The target was the extradiol ring-cleavage dioxygenase LigAB LigA subunit domain-containing protein from Alphaproteobacteria: MTDYWLNKLIFELQGPDGKDQWSNDRANVIARYPLLPEVKEALLQDDIGTLLPLMNPYLMRFFLLLLGHDDQQSIALLEKFQTDNDRERLNG

The starting design was an 87-residue minibinder: SNNEMMELLKEYEEKGYSIEEAAEEVADFLIKRVGASEVRIKIIDNGNAALLFYKDKNGVSVVAYFTRERLFEFLAFIKALELEEAQ

In silico complex, binder last:
């Protein structure tokens, strides 16, 4: 199941100062939310494999932009992530 | 909170919410909160997934793919967010 506090953190970072706050003081942003310890560690380490399954699909592209990927890189990463998880369900 | 999301998901299942209803509510959120326009919904995979097509606030065309499970989780997130903001 996706995680409410993680999704709320990422959703609120879409505001005008969010990228700068994340770049300048990520630990301070993380501290504002009652995140599980495993989620906090994943955010500090850019562990996208742990984080993406906990995010709604609407926020995934924005989050990859925060990590410094451009739109093309974000689309490719998301396609790889989704294909790896859904390959067994598709009889192709 | 995660507890509010879980309660909402249980309620949607008990009330028999359809994927069409969930997609419509998500689309309304995109219009009202995110500034999307020209939103269209296509139910695919025999009712197991939805595509939401929209223009973002800058006029860029976007396609969002949701499995049924992720769509309802996003709806539950939206509603939990609104409940907490109303306090």
């Amino acid at each position: 199941m996706t995680d409410y506090w993680l999704n709320k953190l990422i959703f609120e970072l879409q505001g005008p100062d969010g990228k700068d706050q994340w770049s300048n003081d990520r630990a301070n942003v993380i501290a504002r939310y009652p995140l599980l310890p495993e989620v906090k560690e994943a955010l500090l380490q850019d562990d996208i494999g742990t984080l993406l399954p906990l995010m709604n699909p609407y926020l995934m592209r924005f989050f990859l932009l925060l990590l410094g990927h451009d739109d093309q890189q974000s689309i490719a990463l998301l396609e790889k992530f989704q294909t790896d998880n859904d390959r067994e369900r598709l009889n192709g | 909170s995660n507890n509010e999301m879980m309660e909402l998901l249980k309620e949607y299942e008990e009330k028999g919410y359809s994927i069409e209803e969930a997609a419509e509510e998500v689309a309304d959120f995109l219009i009202k909160r995110v500034g999307a326009s020209e939103v269209r919904i296509k139910i695919i995979d025999n009712g197991n997934a939805a595509l939401l097509f929209y223009k973002d606030k800058n006029g860029v065309s976007v396609v969002a793919y949701f499995t049924r499970e992720r769509l309802f989780e996003f709806l539950a997130f939206i509603k939990a967010l609104e409940l907490e903001e109303a306090q």

The site combined two neighbouring patches of the target. One ran from the N-terminal M1, T2 and D3 into a helix presenting Y4, N7, K8 and F11, and the other centred on N56, P57 and Y58. The binder's third helix lay across both, flanked by its first two helices and third strand. All structures and binding changes described here were computed, not measured. Each mutant was made from, and compared with, the best design so far, called the reference.

The first mutant was N2→K/F77→I. In the binder's first helix, N2 had hydrogen-bonded to target D3 and the Y4 backbone, while F77, in the third helix, had rested against target Y4, N7 and K8. Predicted affinity fell sharply. No reliable bound arrangement emerged, and the damage could not be assigned to either substitution alone.

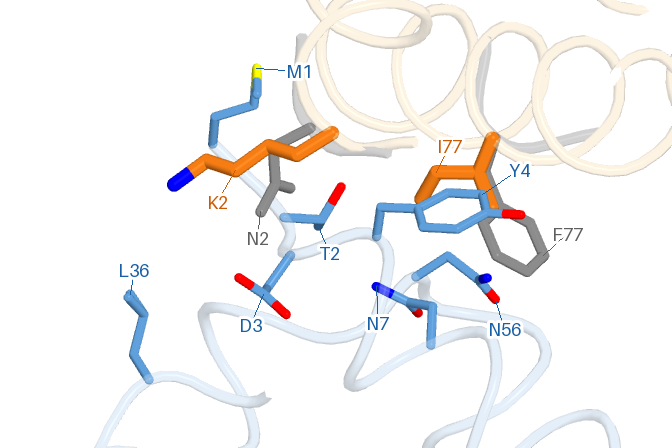
N2→K/F77→I is laid onto the earlier pose near target D3, Y4 and N7, with old side chains gray, new ones orange and target residues blue. The close-ups each come from a single predicted structure, whose polar contacts are dashed; the text follows the consensus of the predictions, so the two can differ.

F77→M changed only the ring that lay against target Y4, N7 and K8. The modelled interaction became much weaker, and again the binder could not be placed with confidence. Methionine is hydrophobic but flexible, so this patch probably needed the broad, rigid face of an aromatic ring.

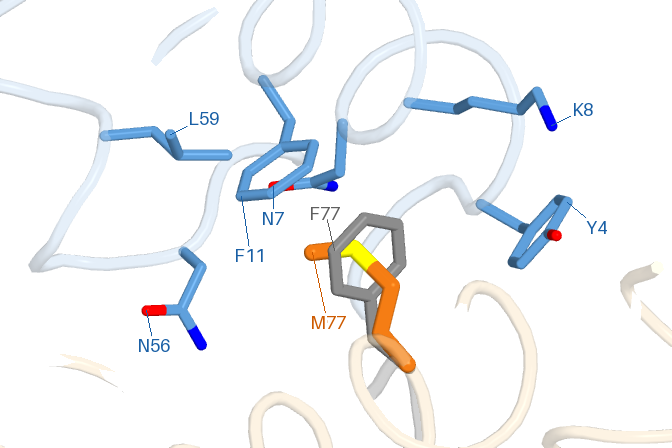
F77→M is shown with target Y4, N7, K8 and F11.

In the second helix, R33→K replaced an arginine that leaned on target F11. Predicted affinity hardly moved, and the reference was kept. The lysine found no lasting partner, while binder Y65 picked up target D86. The arginine's contact seemed to be worth little, unless that gain masked its loss.

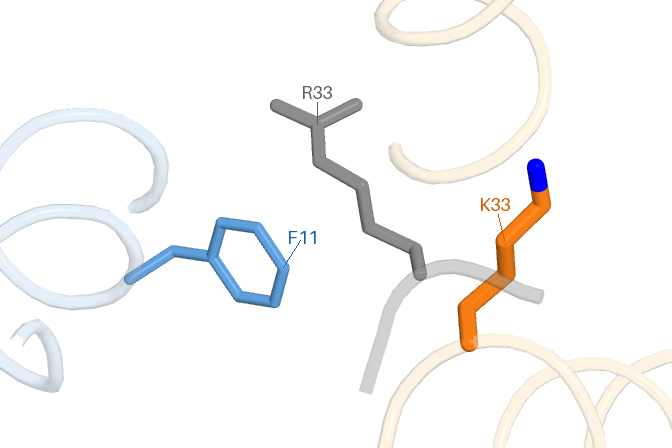
R33→K is shown beside target F11.

E73→P altered a third-helix glutamate that touched target M1 and hydrogen-bonded to both the side chain and backbone of T2. The result was a large fall in predicted affinity. Proline only grazed T2, and binder R70 lost its hold on target T2 and P53. Besides removing the hydrogen bonds, proline may have distorted the helix.

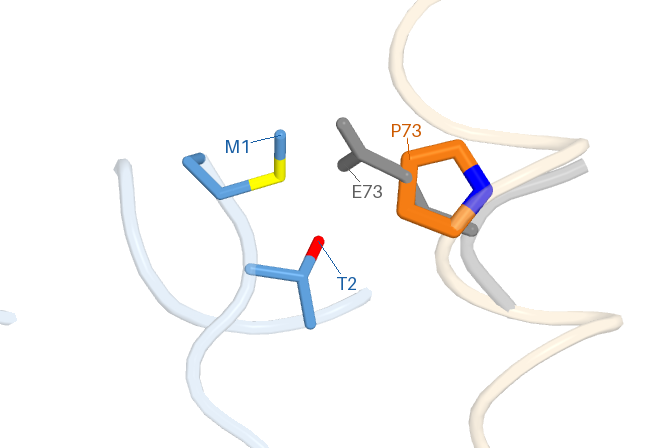
E73→P is shown with target M1 and T2.

Next came S1→M/R70→D. Binder S1 had brushed target Y4 and W5, and R70, in the third helix, had lain against target T2 and P57 and hydrogen-bonded to the P53 backbone. The modelled interaction got weaker. The new methionine met the target's own M1, but the aspartate kept only P57, and binder N2 and E84 each lost a contact with target Y4. A carboxylate may be poorly suited beside a proline ring and backbone carbonyls, though neither substitution was tested alone.

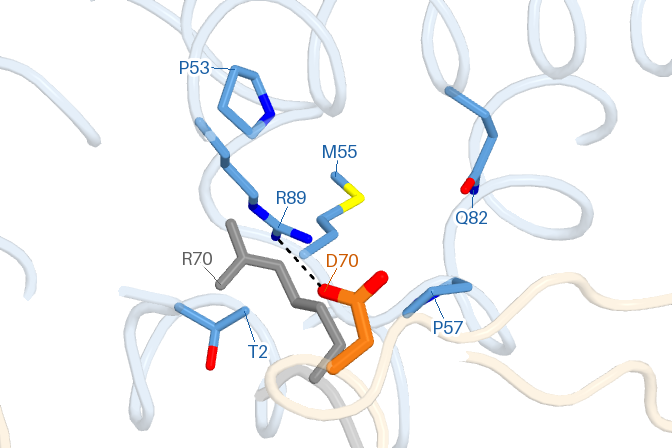
R70→D is shown with target T2, P53 and P57.

On the third strand, F66→Y added a hydroxyl to a ring that sat on target P57. This left predicted affinity essentially level and was not carried forward. Tyrosine preserved the packing, suggesting that the ring was what counted. Binder N2 stopped packing against target Y4, and binder R33 against target F11, at no evident cost.

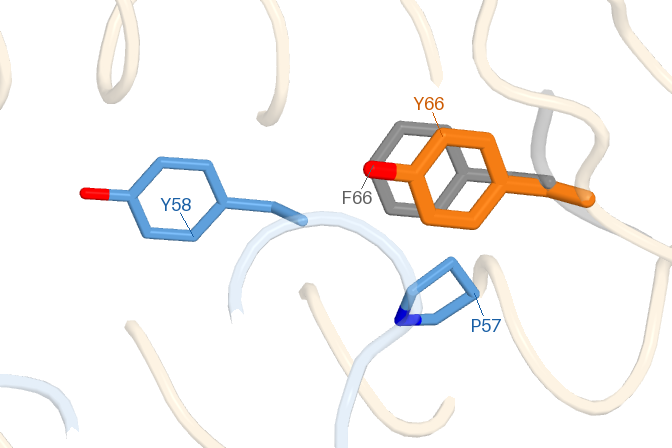
F66→Y is shown beside target P57 and Y58.

E73→F/F74→Y changed adjacent third-helix residues, the glutamate that held target M1 and T2 and the phenylalanine against target N56 and Y58. Predicted affinity dropped steeply, with no trustworthy pose to inspect. Phenylalanine could not have made the glutamate's hydrogen bonds, which was one plausible cause, but the added hydroxyl at 74 might also have interfered.

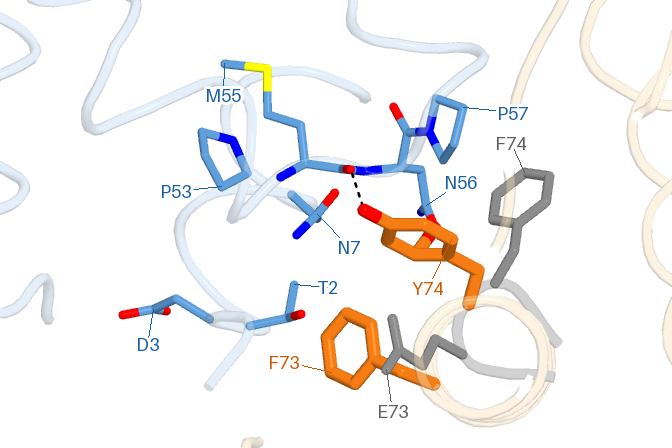
E73→F/F74→Y is shown with target T2, N7, N56 and P57.

Further along that helix, A80→F put a large ring where a methyl group had touched target Y4. The modelled interaction weakened. The phenylalanine still reached Y4, but binder N2 and E84 no longer packed against it, so the extra bulk probably crowded the residues around the tyrosine.

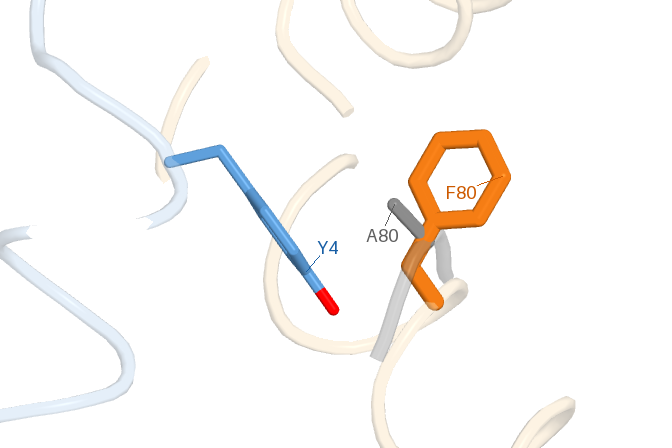
A80→F is shown beside target Y4.

R70→Q placed a neutral amide where arginine had contacted target T2, P57 and the P53 backbone. Predicted affinity rose, and this mutant became the reference. Glutamine retained only the P57 packing, as aspartate had, so the contacts did not explain the gain. Possibly an uncharged side chain was less costly to bury here than either charge.

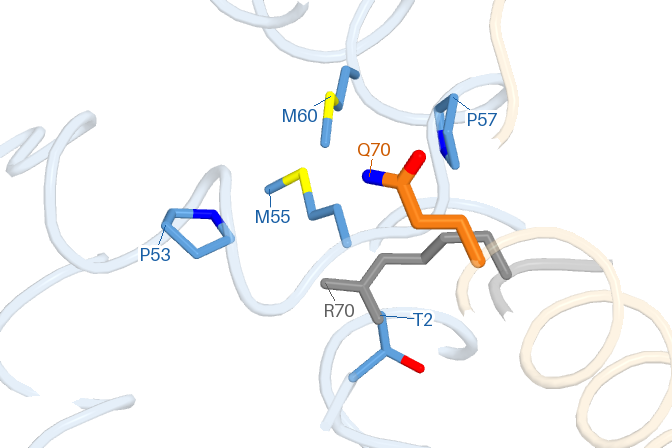
R70→Q is shown with target T2, P53 and P57.

Y65→V/A80→E followed. On the third strand, Y65 had lain against target Q82 and D86, its backbone hydrogen-bonding to Q82, while A80 had touched target Y4. The pair lowered predicted affinity. Valine merely skimmed target P57 and Q82, whereas glutamate stayed against Y4. Either the lost tyrosine contacts or another larger residue at 80 could have been responsible.

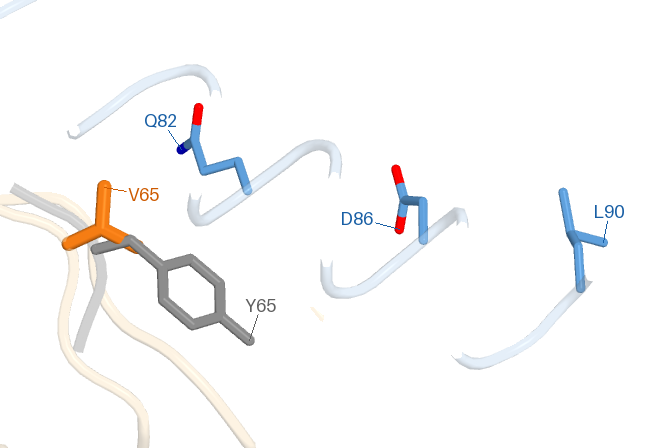
Y65→V is shown with target Q82, D86 and L90.

F77→W exchanged the phenyl ring against target Y4, N7 and K8 for an indole. The modelled interaction got stronger, and W77 joined Q70 in the reference. Tryptophan kept those contacts, extended to target F11 and hydrogen-bonded to the Y4 backbone. Its wider face probably covered the target helix more fully, with the ring NH supplying a donor that phenylalanine lacks.

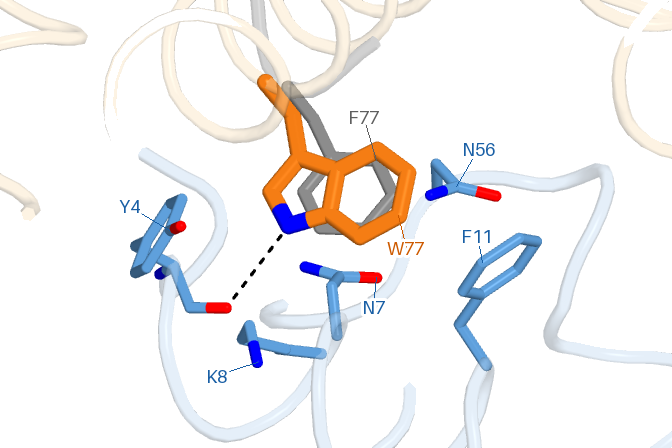
F77→W is shown with target Y4, N7, K8 and F11.

E73→L replaced the glutamate, which in this reference touched target M1 and hydrogen-bonded to the T2 backbone. Predicted affinity fell. Leucine packed against both residues, and binder M5 also reached T2, but the hydrogen bond was gone. The added packing apparently could not make up for it.

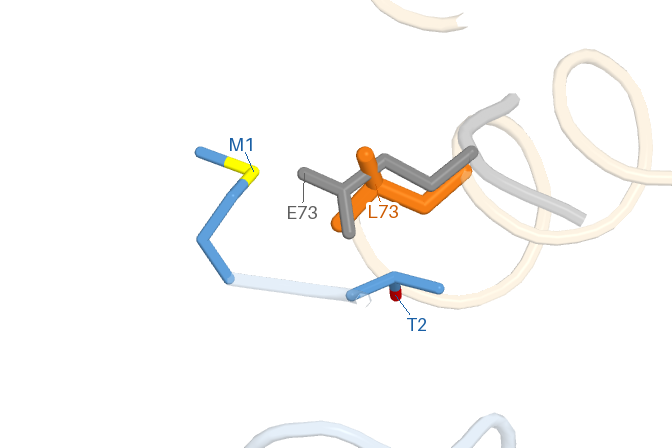
E73→L is shown beside target M1 and T2.

E73→M offered the same target residues, M1 and T2, an unbranched and more flexible hydrophobic chain. Here too the modelled interaction was weaker. Methionine touched both without a hydrogen bond, while binder M5 gained target T2 and binder Y54 gained target Y58. That pointed to the missing acceptor, more than leucine's shape, as the likely problem.

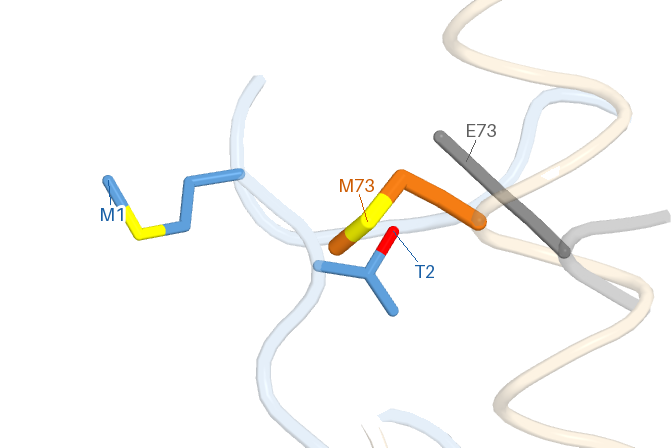
E73→M is shown beside target M1 and T2.

A64→V/E73→D enlarged a third-strand alanine that had no persistent target contact and shortened the acid facing target M1 and the T2 backbone. Predicted affinity rose, and both substitutions entered the reference. Valine reached target P57. Aspartate packed against M1 and T2 and hydrogen-bonded to both the backbone and side chain of T2, while binder M5 also met target M1. Added hydrophobic cover and a better-placed carboxylate were both plausible contributors, but their effects were not separated.

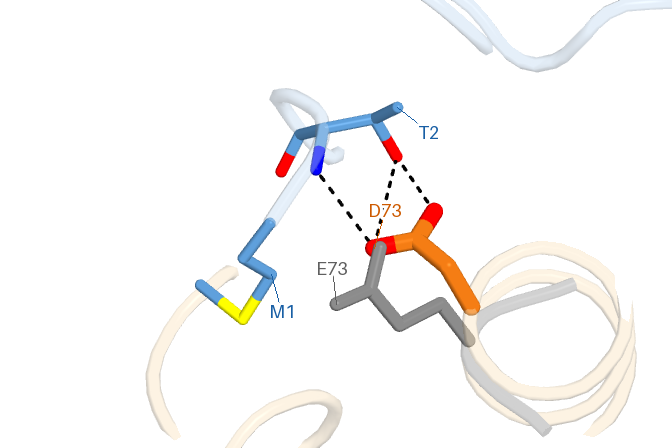
E73→D is shown with target M1 and T2.

In a binder loop, K57→R changed a lysine in glancing contact with target Q14. The modelled interaction was about as strong as before, so lysine stayed. Arginine made no sustained contact, consistent with a position at the margin of the interface.

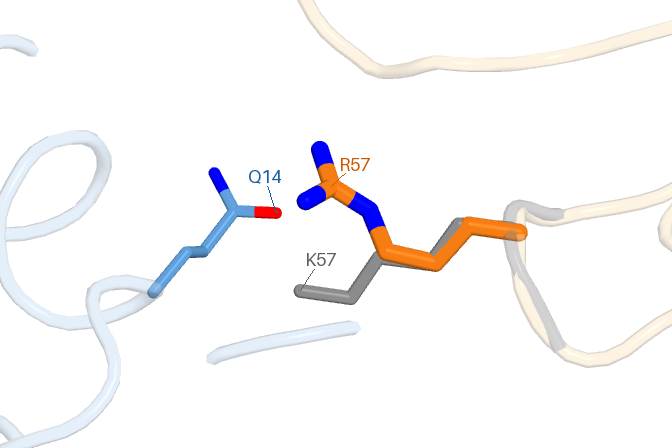
K57→R is shown near target Q14.

S1→A removed the hydroxyl from the binder's first residue, which lightly touched target Y4. There was no appreciable shift in predicted affinity, and the reference stood. Alanine only brushed target Y4 and W5, probably too loosely to matter.

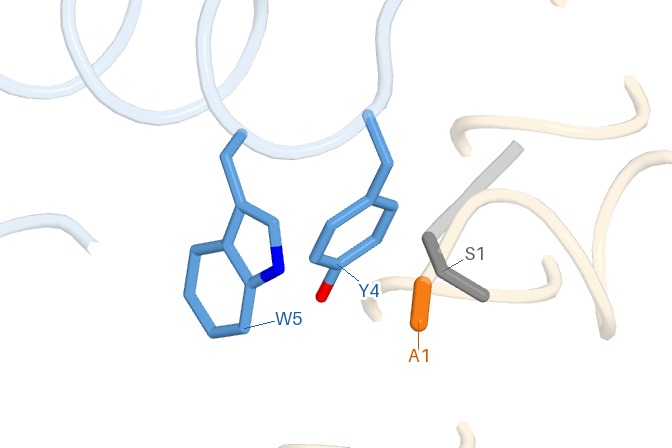
S1→A is shown near target Y4 and W5.

W77→T put a small, branched side chain in place of the indole that spanned target Y4, N7, K8 and F11. The modelled interaction became far weaker. Threonine reached only N7, the hydrogen bond to the Y4 backbone disappeared, and binder N2 lost its bond to target D3. As with the other nonaromatic residues tried here, much of the patch was probably left uncovered.

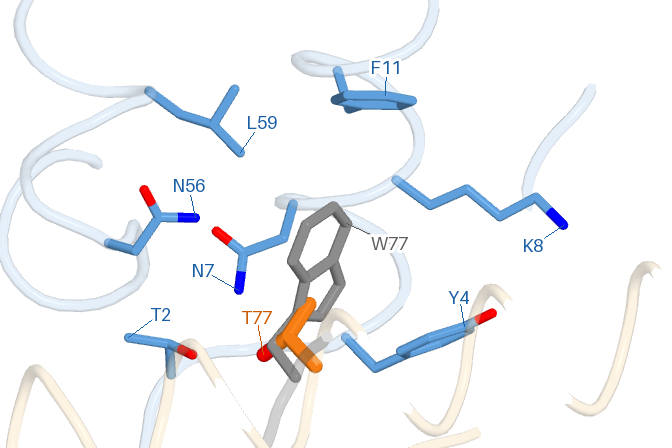
W77→T is shown with target Y4, N7, K8 and F11.

The best design overall carried A64→V/R70→Q/E73→D/F77→W, with a confidently modelled interface and a predicted affinity far above that of the start. Its sequence was: SNNEMMELLKEYEEKGYSIEEAAEEVADFLIKRVGASEVRIKIIDNGNAALLFYKDKNGVSVVVYFTREQLFDFLAWIKALELEEAQ

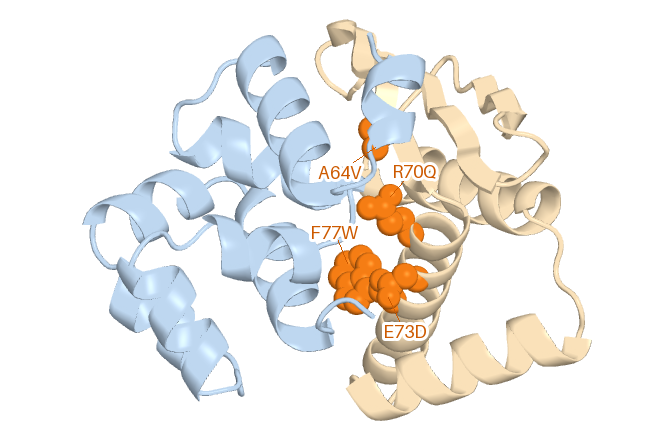
The final complex is shown with the target pale blue, the binder pale orange and the side chains that differ from the start as orange spheres.

The predictions favored a binder whose third helix carried the interface. Position 77 needed a large aromatic, best of all tryptophan, across target Y4, N7, K8 and F11. Position 73 needed a carboxylate able to hydrogen-bond to target T2, and position 70 did best with neutral glutamine against target P57. Aspartate at 73 was favored together with valine at 64, which added packing on that same proline. Around these, the best design kept binder N2 bonded to target D3 and Y4, a small A80 beside target Y4, and aromatic residues at 65, 66 and 74, although only 66 and 80 among these were probed singly. Conservative substitutions at binder positions 1, 33, 57 and 66 made little difference. The predictions argued against nonaromatic residues at 77, proline or hydrophobic residues at 73, bulk at 80 and, less certainly, an acid at 70.